# Redesigning a nanobody against a Rhodococcus helix-turn-helix protein

The target is a helix-turn-helix domain-containing protein from Rhodococcus: MKRIGVINTQESVAKKAAELEAAKELVLGCPTISVPVGATLYGISPQAMYRHCAEGQVQAIRIGRRWRILSAPLREALQLVEDK

The starting nanobody, numbered sequentially along the chain, is: QVQLQESGGGLVQAGSSLRLACAATGSTSRIYAMGWYRQAPGKQRGMVAIIGTNGITNYADSVKGRFTISRDNAKNTVYLQMNSLKPEDTATYYCHAITITLSDGTFTTPDYWGQGTQVTVSS

Predicted starting complex, target first:
């Protein structure tokens, strides 16, 4: 596989890793999470995650104008567990 | 809120070395990247070196091979070892930190800047 070096994205790589760790902590610790957090966990854009929530492909509830993704079903779908 | 304090700047002769330090205090639990930027008079502030929590570093081409960034996660402190200094390295050096804030099942990534430390390299 040809590696395409993206030296200008080293800050972006560190940010994505930290965001993923934060997203895992949120889904484990909160009963609902935001669409951007769910998008981070799935590795997709927030726009795509919003669409999945609206189409019923991700278990979420609507509170006001915002979608809230249900954490427990997502933990099971992604096979996430707390380390002890 | 994170506060950044730089130290280690000064006046040195070309070819000399300096070591900058930046200590982060305050709500520092989720700093995920820190780095150094510099600004010479009449120029825009530019990246010098960045280090993330995953240990990946990035350097500006003009300093690669001469400067080394390192991080002490336990102290929330980053260091910039500057070797083979040139007059062109003369600038105000600013510490930069990017954090993650968690609230209500979401996160944001605010960033913070120090007040700067002067490095002057005479020929």

All structures and binding effects here are computed predictions, not measurements.

## 1. I98V + T109H

In the binder's CDR3, Ile98 rests against target Glu11 and Thr109 against Lys15, both on a helix. How is binding affected by these replacements?

Positively, the prediction says, and this becomes the working design. Val98 only grazes Glu11, while His109 keeps Lys15 and adds packing and a hydrogen bond with Glu19. The pose shifts: binder Asp104 trades a hydrogen bond to Arg68 for a salt bridge with Arg66, and binder Arg30 loses its bridge to Glu25. Histidine's longer polar reach may help, though both replacements could contribute.

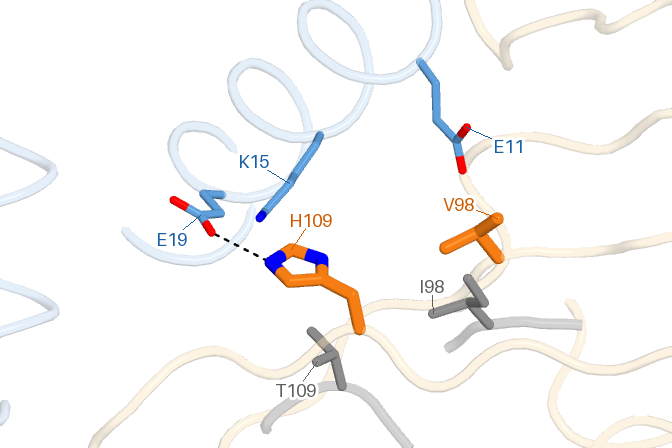
T109H and I98V beside target Glu11, Lys15 and Glu19, with old side chains gray, new ones orange and target residues blue. The close-ups each come from a single predicted structure, whose polar contacts are dashed; some don't hold up in repeat predictions, and the text doesn't count them.

## 2. Y32W + H109E

Binder Tyr32, in CDR1, lies on target Ala14, Lys15 and Ala18, while His109 hydrogen-bonds to Glu19. What effect do these replacements have on affinity?

Predicted affinity falls sharply, and no reliable pose emerges. Tryptophan may be too bulky against the helix, and glutamate would bring a negative charge close to Glu19.

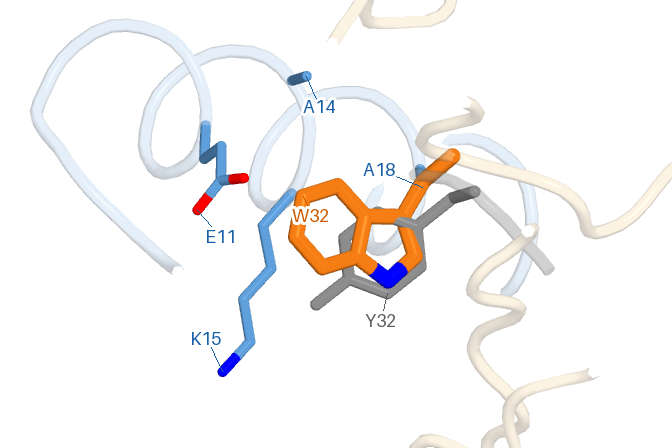
Y32W beside target Glu11, Ala14, Lys15 and Ala18.

## 3. L102M + H109E

In CDR3, Leu102 touches target Leu26, and His109 meets Lys15 and Glu19. Does this pair impair binding?

Yes, predicted binding is badly impaired, and the binder's placement becomes uncertain. H109E is common to this design and the previous one, which suggests repulsion from Glu19, although methionine's flexibility could also cost something.

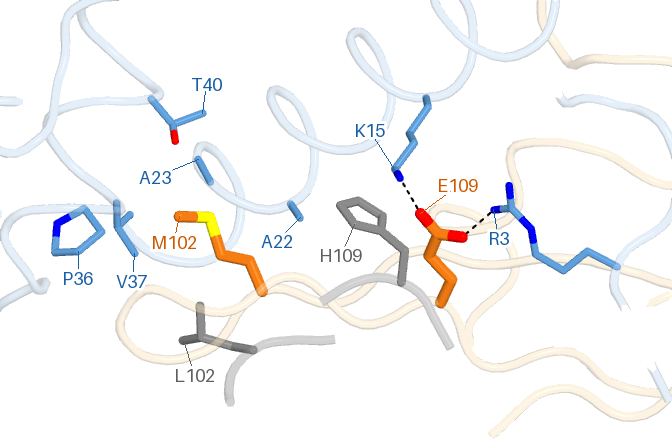
L102M and H109E with target residues including Lys15, Ala22, Ala23 and Val37.

## 4. N58S + S103E

Asn58, in CDR2, hydrogen-bonds to target Asn8 and touches Gln10; Ser103, in CDR3, has no lasting contact. Will these replacements let the binder engage the target more strongly?

Yes, more strongly in the model, and both join the working design. Ser58 keeps only Gln10, and Glu103 makes no steady contact either. Elsewhere, binder Tyr37 gains a hydrogen bond to target Glu11. The contacts at the replaced positions do not explain the gain.

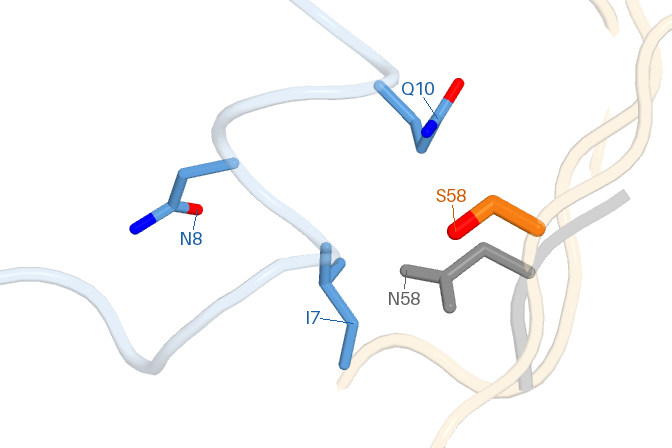
N58S beside target Ile7, Asn8 and Gln10.

## 5. T106S + H109T

In CDR3, Thr106 just brushes target Pro36, while His109 holds Lys15 and Glu19. How does binding respond to these replacements?

Very negatively, by prediction, with no dependable pose. Losing histidine's bond to Glu19 is a plausible cause. However, the starting design docks with Thr109, so the smaller Ser106 or the other replacements carried so far may matter too.

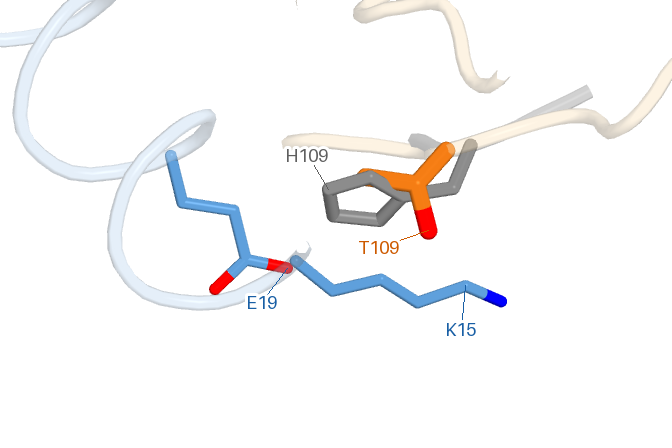
H109T beside target Lys15 and Glu19.

## 6. Y32A + F107L

Binder Tyr32 covers target Ala14, Lys15 and Ala18. Phe107, in CDR3, spans the helical residues Glu19, Ala22, Ala23, Leu26, Val37 and Thr40. What happens to affinity when both are replaced?

Computed affinity drops steeply, and the model cannot settle on a pose. Small target alanines leave room for broad rings to lie close, so removing both rings probably sacrifices much nonpolar packing.

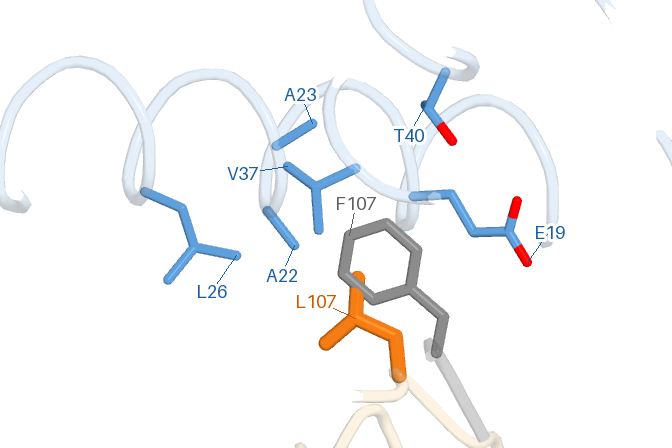
F107L, laid onto the earlier design's pose, among target Glu19, Ala22, Ala23, Leu26, Val37 and Thr40.

## 7. A33I + T106W

Ala33, in CDR1, has no steady partner, and Thr106 hardly reaches target Pro36. Do these replacements impair binding?

No, they improve predicted binding, and the working design takes both. Ile33 packs against target Glu11 and Ala14, Trp106 lies against Pro36 and Pro46, and binder Leu102 now also reaches Val37. Both larger side chains seem to fill unused space, and proline rings are good partners for an aromatic face. The credit cannot be divided between them.

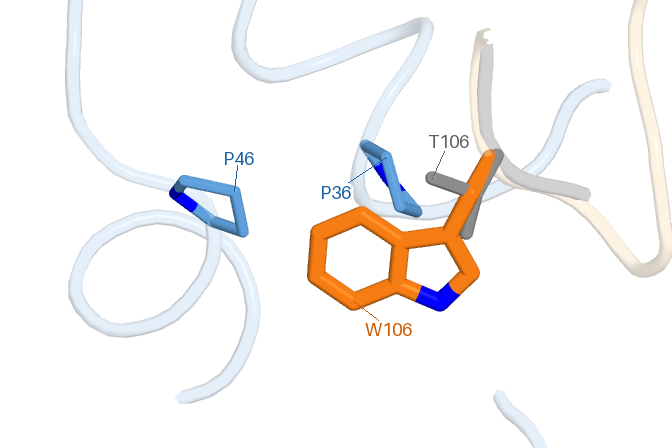
T106W beside target Pro36 and Pro46.

## 8. I56L + S58N

Ile56 and Ser58, in CDR2, both touch target Gln10. Will replacing them make the binder hold on more strongly?

No, about as strongly, according to the prediction, so the working design stands. Leu56 contacts Val13 instead, and Asn58 stays on Gln10. This part of the interface appears to tolerate modest changes, and the neutral return to asparagine casts doubt on serine's role in design 4.

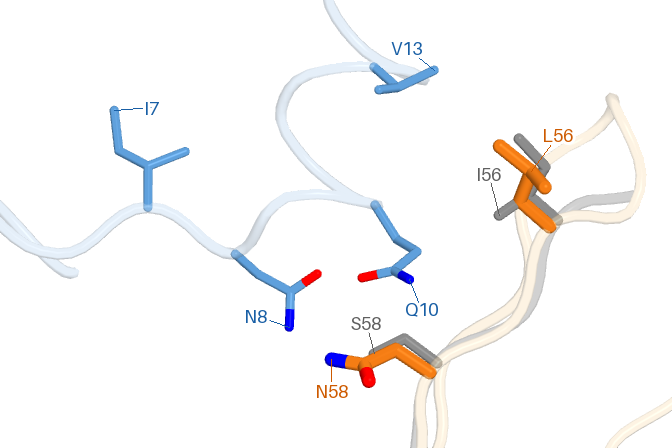
S58N and I56L beside target Ile7, Asn8, Gln10 and Val13.

## 9. I100V + L102F

In CDR3, Ile100 sits on target Ala18 and Glu19, and Leu102 on Leu26 and Val37. How is binding affected by this pair?

Negatively, and by a wide predicted margin. The shorter Val100 keeps Ala18 but loses Glu19, while Phe102 finds only the partners leucine already had. Thinner packing at one site and crowding at the other could both contribute.

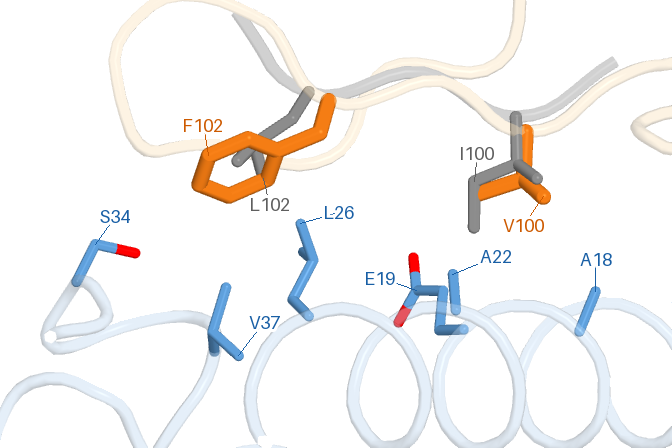
I100V and L102F among target Ala18, Glu19, Ala22, Leu26, Ser34 and Val37.

## 10. R30K + G105K

Arg30, in CDR1, again forms a salt bridge with target Glu25 in the working design. Gly105, in CDR3, hydrogen-bonds through its backbone to Ser34 in a target loop. What do two lysines do to affinity?

Modelled affinity decreases greatly. Lys30 bridges to both Glu21 and Glu25, but Lys105 loses the Ser34 bond and only skims Pro36 and Arg66. Position 105 is the likelier culprit, since glycine permits close backbone approaches that a side chain can block.

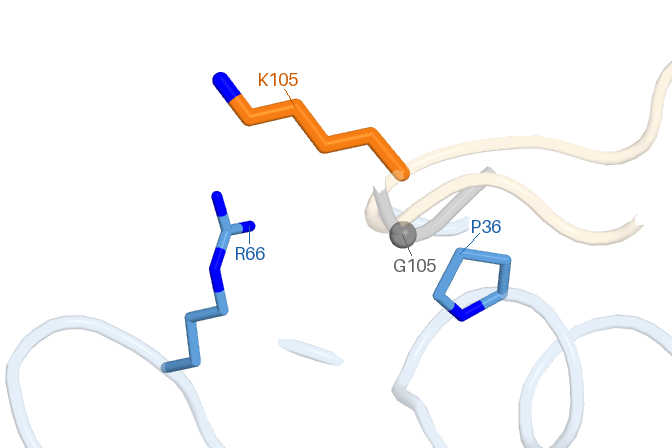
G105K near target Pro36 and Arg66, with the old binder laid onto the new pose.

## 11. Y32M + S58D

Binder Tyr32 packs against target Ala14, Lys15 and Ala18, and Ser58 against Gln10. Do these replacements weaken binding?

Yes, severely, in the prediction. Met32 retains Lys15 and Ala18 but loses Ala14, while Asp58 still touches Gln10. A flexible chain may cover the helix less well than a ring, and aspartate's charge may be unwelcome near the target's Glu11.

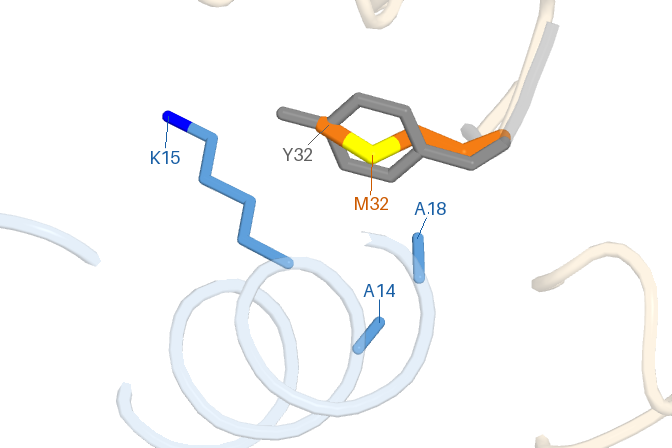
Y32M beside target Ala14, Lys15 and Ala18.

## 12. T57D + F107V

Thr57, in CDR2, makes only glancing contact with target Gln10, whereas Phe107 fills the patch around Ala22, Leu26 and Val37. Will this design engage the target more strongly?

No, it is expected to bind far less strongly, and it yields no trustworthy pose. Valine probably leaves the patch underfilled, as leucine may in design 6, though the added charge at 57 cannot be excluded.

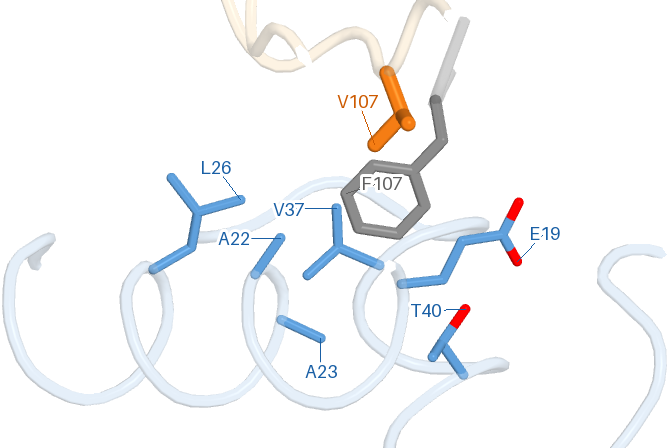
F107V, laid onto the earlier design's pose, among target Glu19, Ala22, Ala23, Leu26, Val37 and Thr40.

## 13. Y32Q + G105H

Binder Tyr32 lies along the target helix at Ala14, Lys15 and Ala18, and the Gly105 backbone bonds to Ser34. How does binding fare with these replacements?

Much worse, as computed, with no convincing placement. Polar glutamine is likely a poor match for the alanines, and histidine may obstruct the backbone's approach to Ser34.

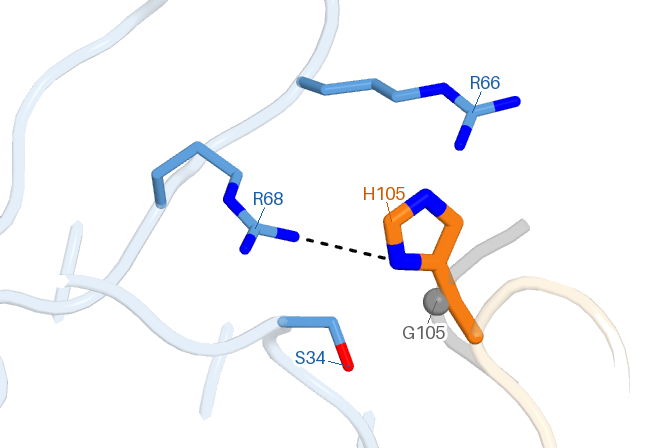
G105H near target Ser34, Arg66 and Arg68.

## 14. L102W + W106K

In CDR3, Leu102 contacts target Leu26 and Val37, and Trp106 contacts Pro36 and Pro46. What is the effect of this pair on affinity?

Predicted affinity decreases substantially. Trp102 keeps leucine's partners, but Lys106 makes no lasting contact, and binder Asp104 loses its salt bridge to Arg66. Uncovering the prolines probably hurts, and the bulk at 102 may also displace the loop.

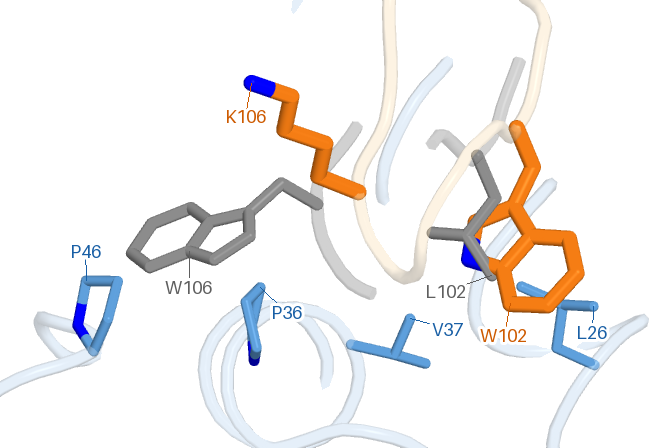
L102W and W106K beside target Leu26, Pro36, Val37 and Pro46.

## 15. Y32H + D104P

Binder Tyr32 rests on target Ala14, Lys15 and Ala18, while Asp104, in CDR3, pairs with Arg66 on a target strand. Is binding impaired by these replacements?

Yes, the model indicates a large loss and leaves the pose unresolved. Proline cannot form the salt bridge and may distort the loop, while histidine offers the helix a smaller, more polar ring.

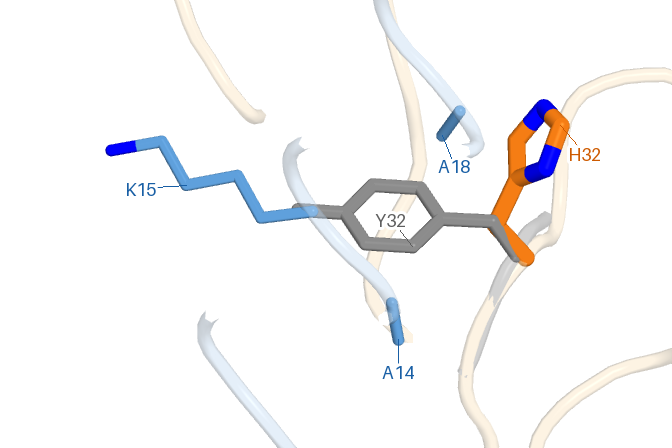
Y32H, laid onto the earlier design's pose, beside target Ala14, Lys15 and Ala18.

## 16. I100Y + G105Q

In CDR3, Ile100 touches target Ala18 and Glu19, and Gly105 bonds to Ser34. Will these replacements strengthen the binder's grip?

No, the predicted grip is far weaker, and no firm pose appears. Tyrosine may overfill the space beside the helix, and glutamine, like lysine and histidine, may not fit where glycine sits.

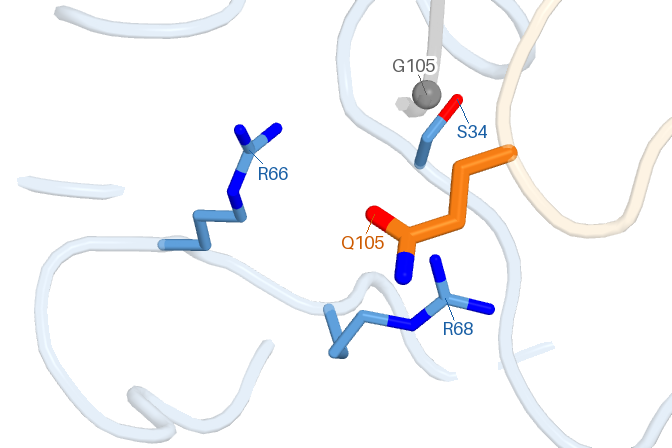
G105Q near target Ser34, Arg66 and Arg68.

## What does this target want from a binder?

Design 7 is the best overall, carrying A33I + N58S + I98V + S103E + T106W + T109H. It has a confidently modelled interface and is predicted to bind far better than the start.

Its sequence is: QVQLQESGGGLVQAGSSLRLACAATGSTSRIYIMGWYRQAPGKQRGMVAIIGTNGITSYADSVKGRFTISRDNAKNTVYLQMNSLKPEDTATYYCHAVTITLEDGWFTHPDYWGQGTQVTVSS

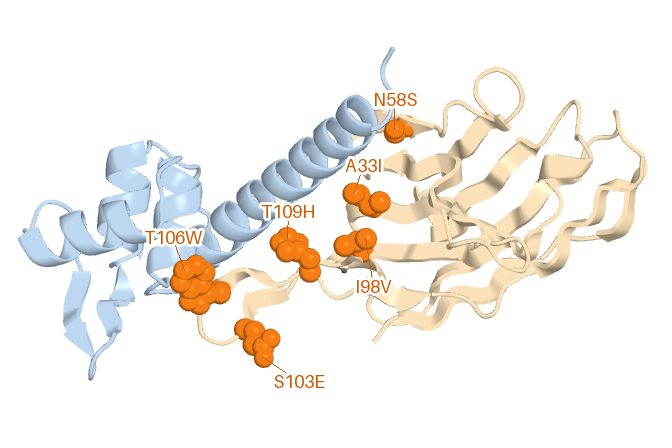
The final complex, with the target pale blue, the binder pale orange and side chains that differ from the start as orange spheres.

The predictions favor aromatic rings on the target's helical surfaces: binder Tyr32 over Ala14, Lys15 and Ala18, Phe107 in the patch around Ala22, Leu26 and Val37, and Trp106 against Pro36 and Pro46. Between them, they favor medium-sized aliphatic side chains at binder positions 33, 100 and 102.

The favored polar links join binder His109 to target Glu19, Asp104 to Arg66, Arg30 to Glu25, and the Gly105 backbone to Ser34. Binder Met47 and Ile50 add packing on target Ile7 and Glu11, while positions 56 and 58, near Gln10, allow some conservative change.

The predictions disfavor replacing Tyr32, shrinking Phe107, giving position 105 a side chain, placing aromatic bulk at 100 or 102, and putting an acid at 109. Because every design changes two residues at once, these preferences are inferences, best supported where several different pairs agree.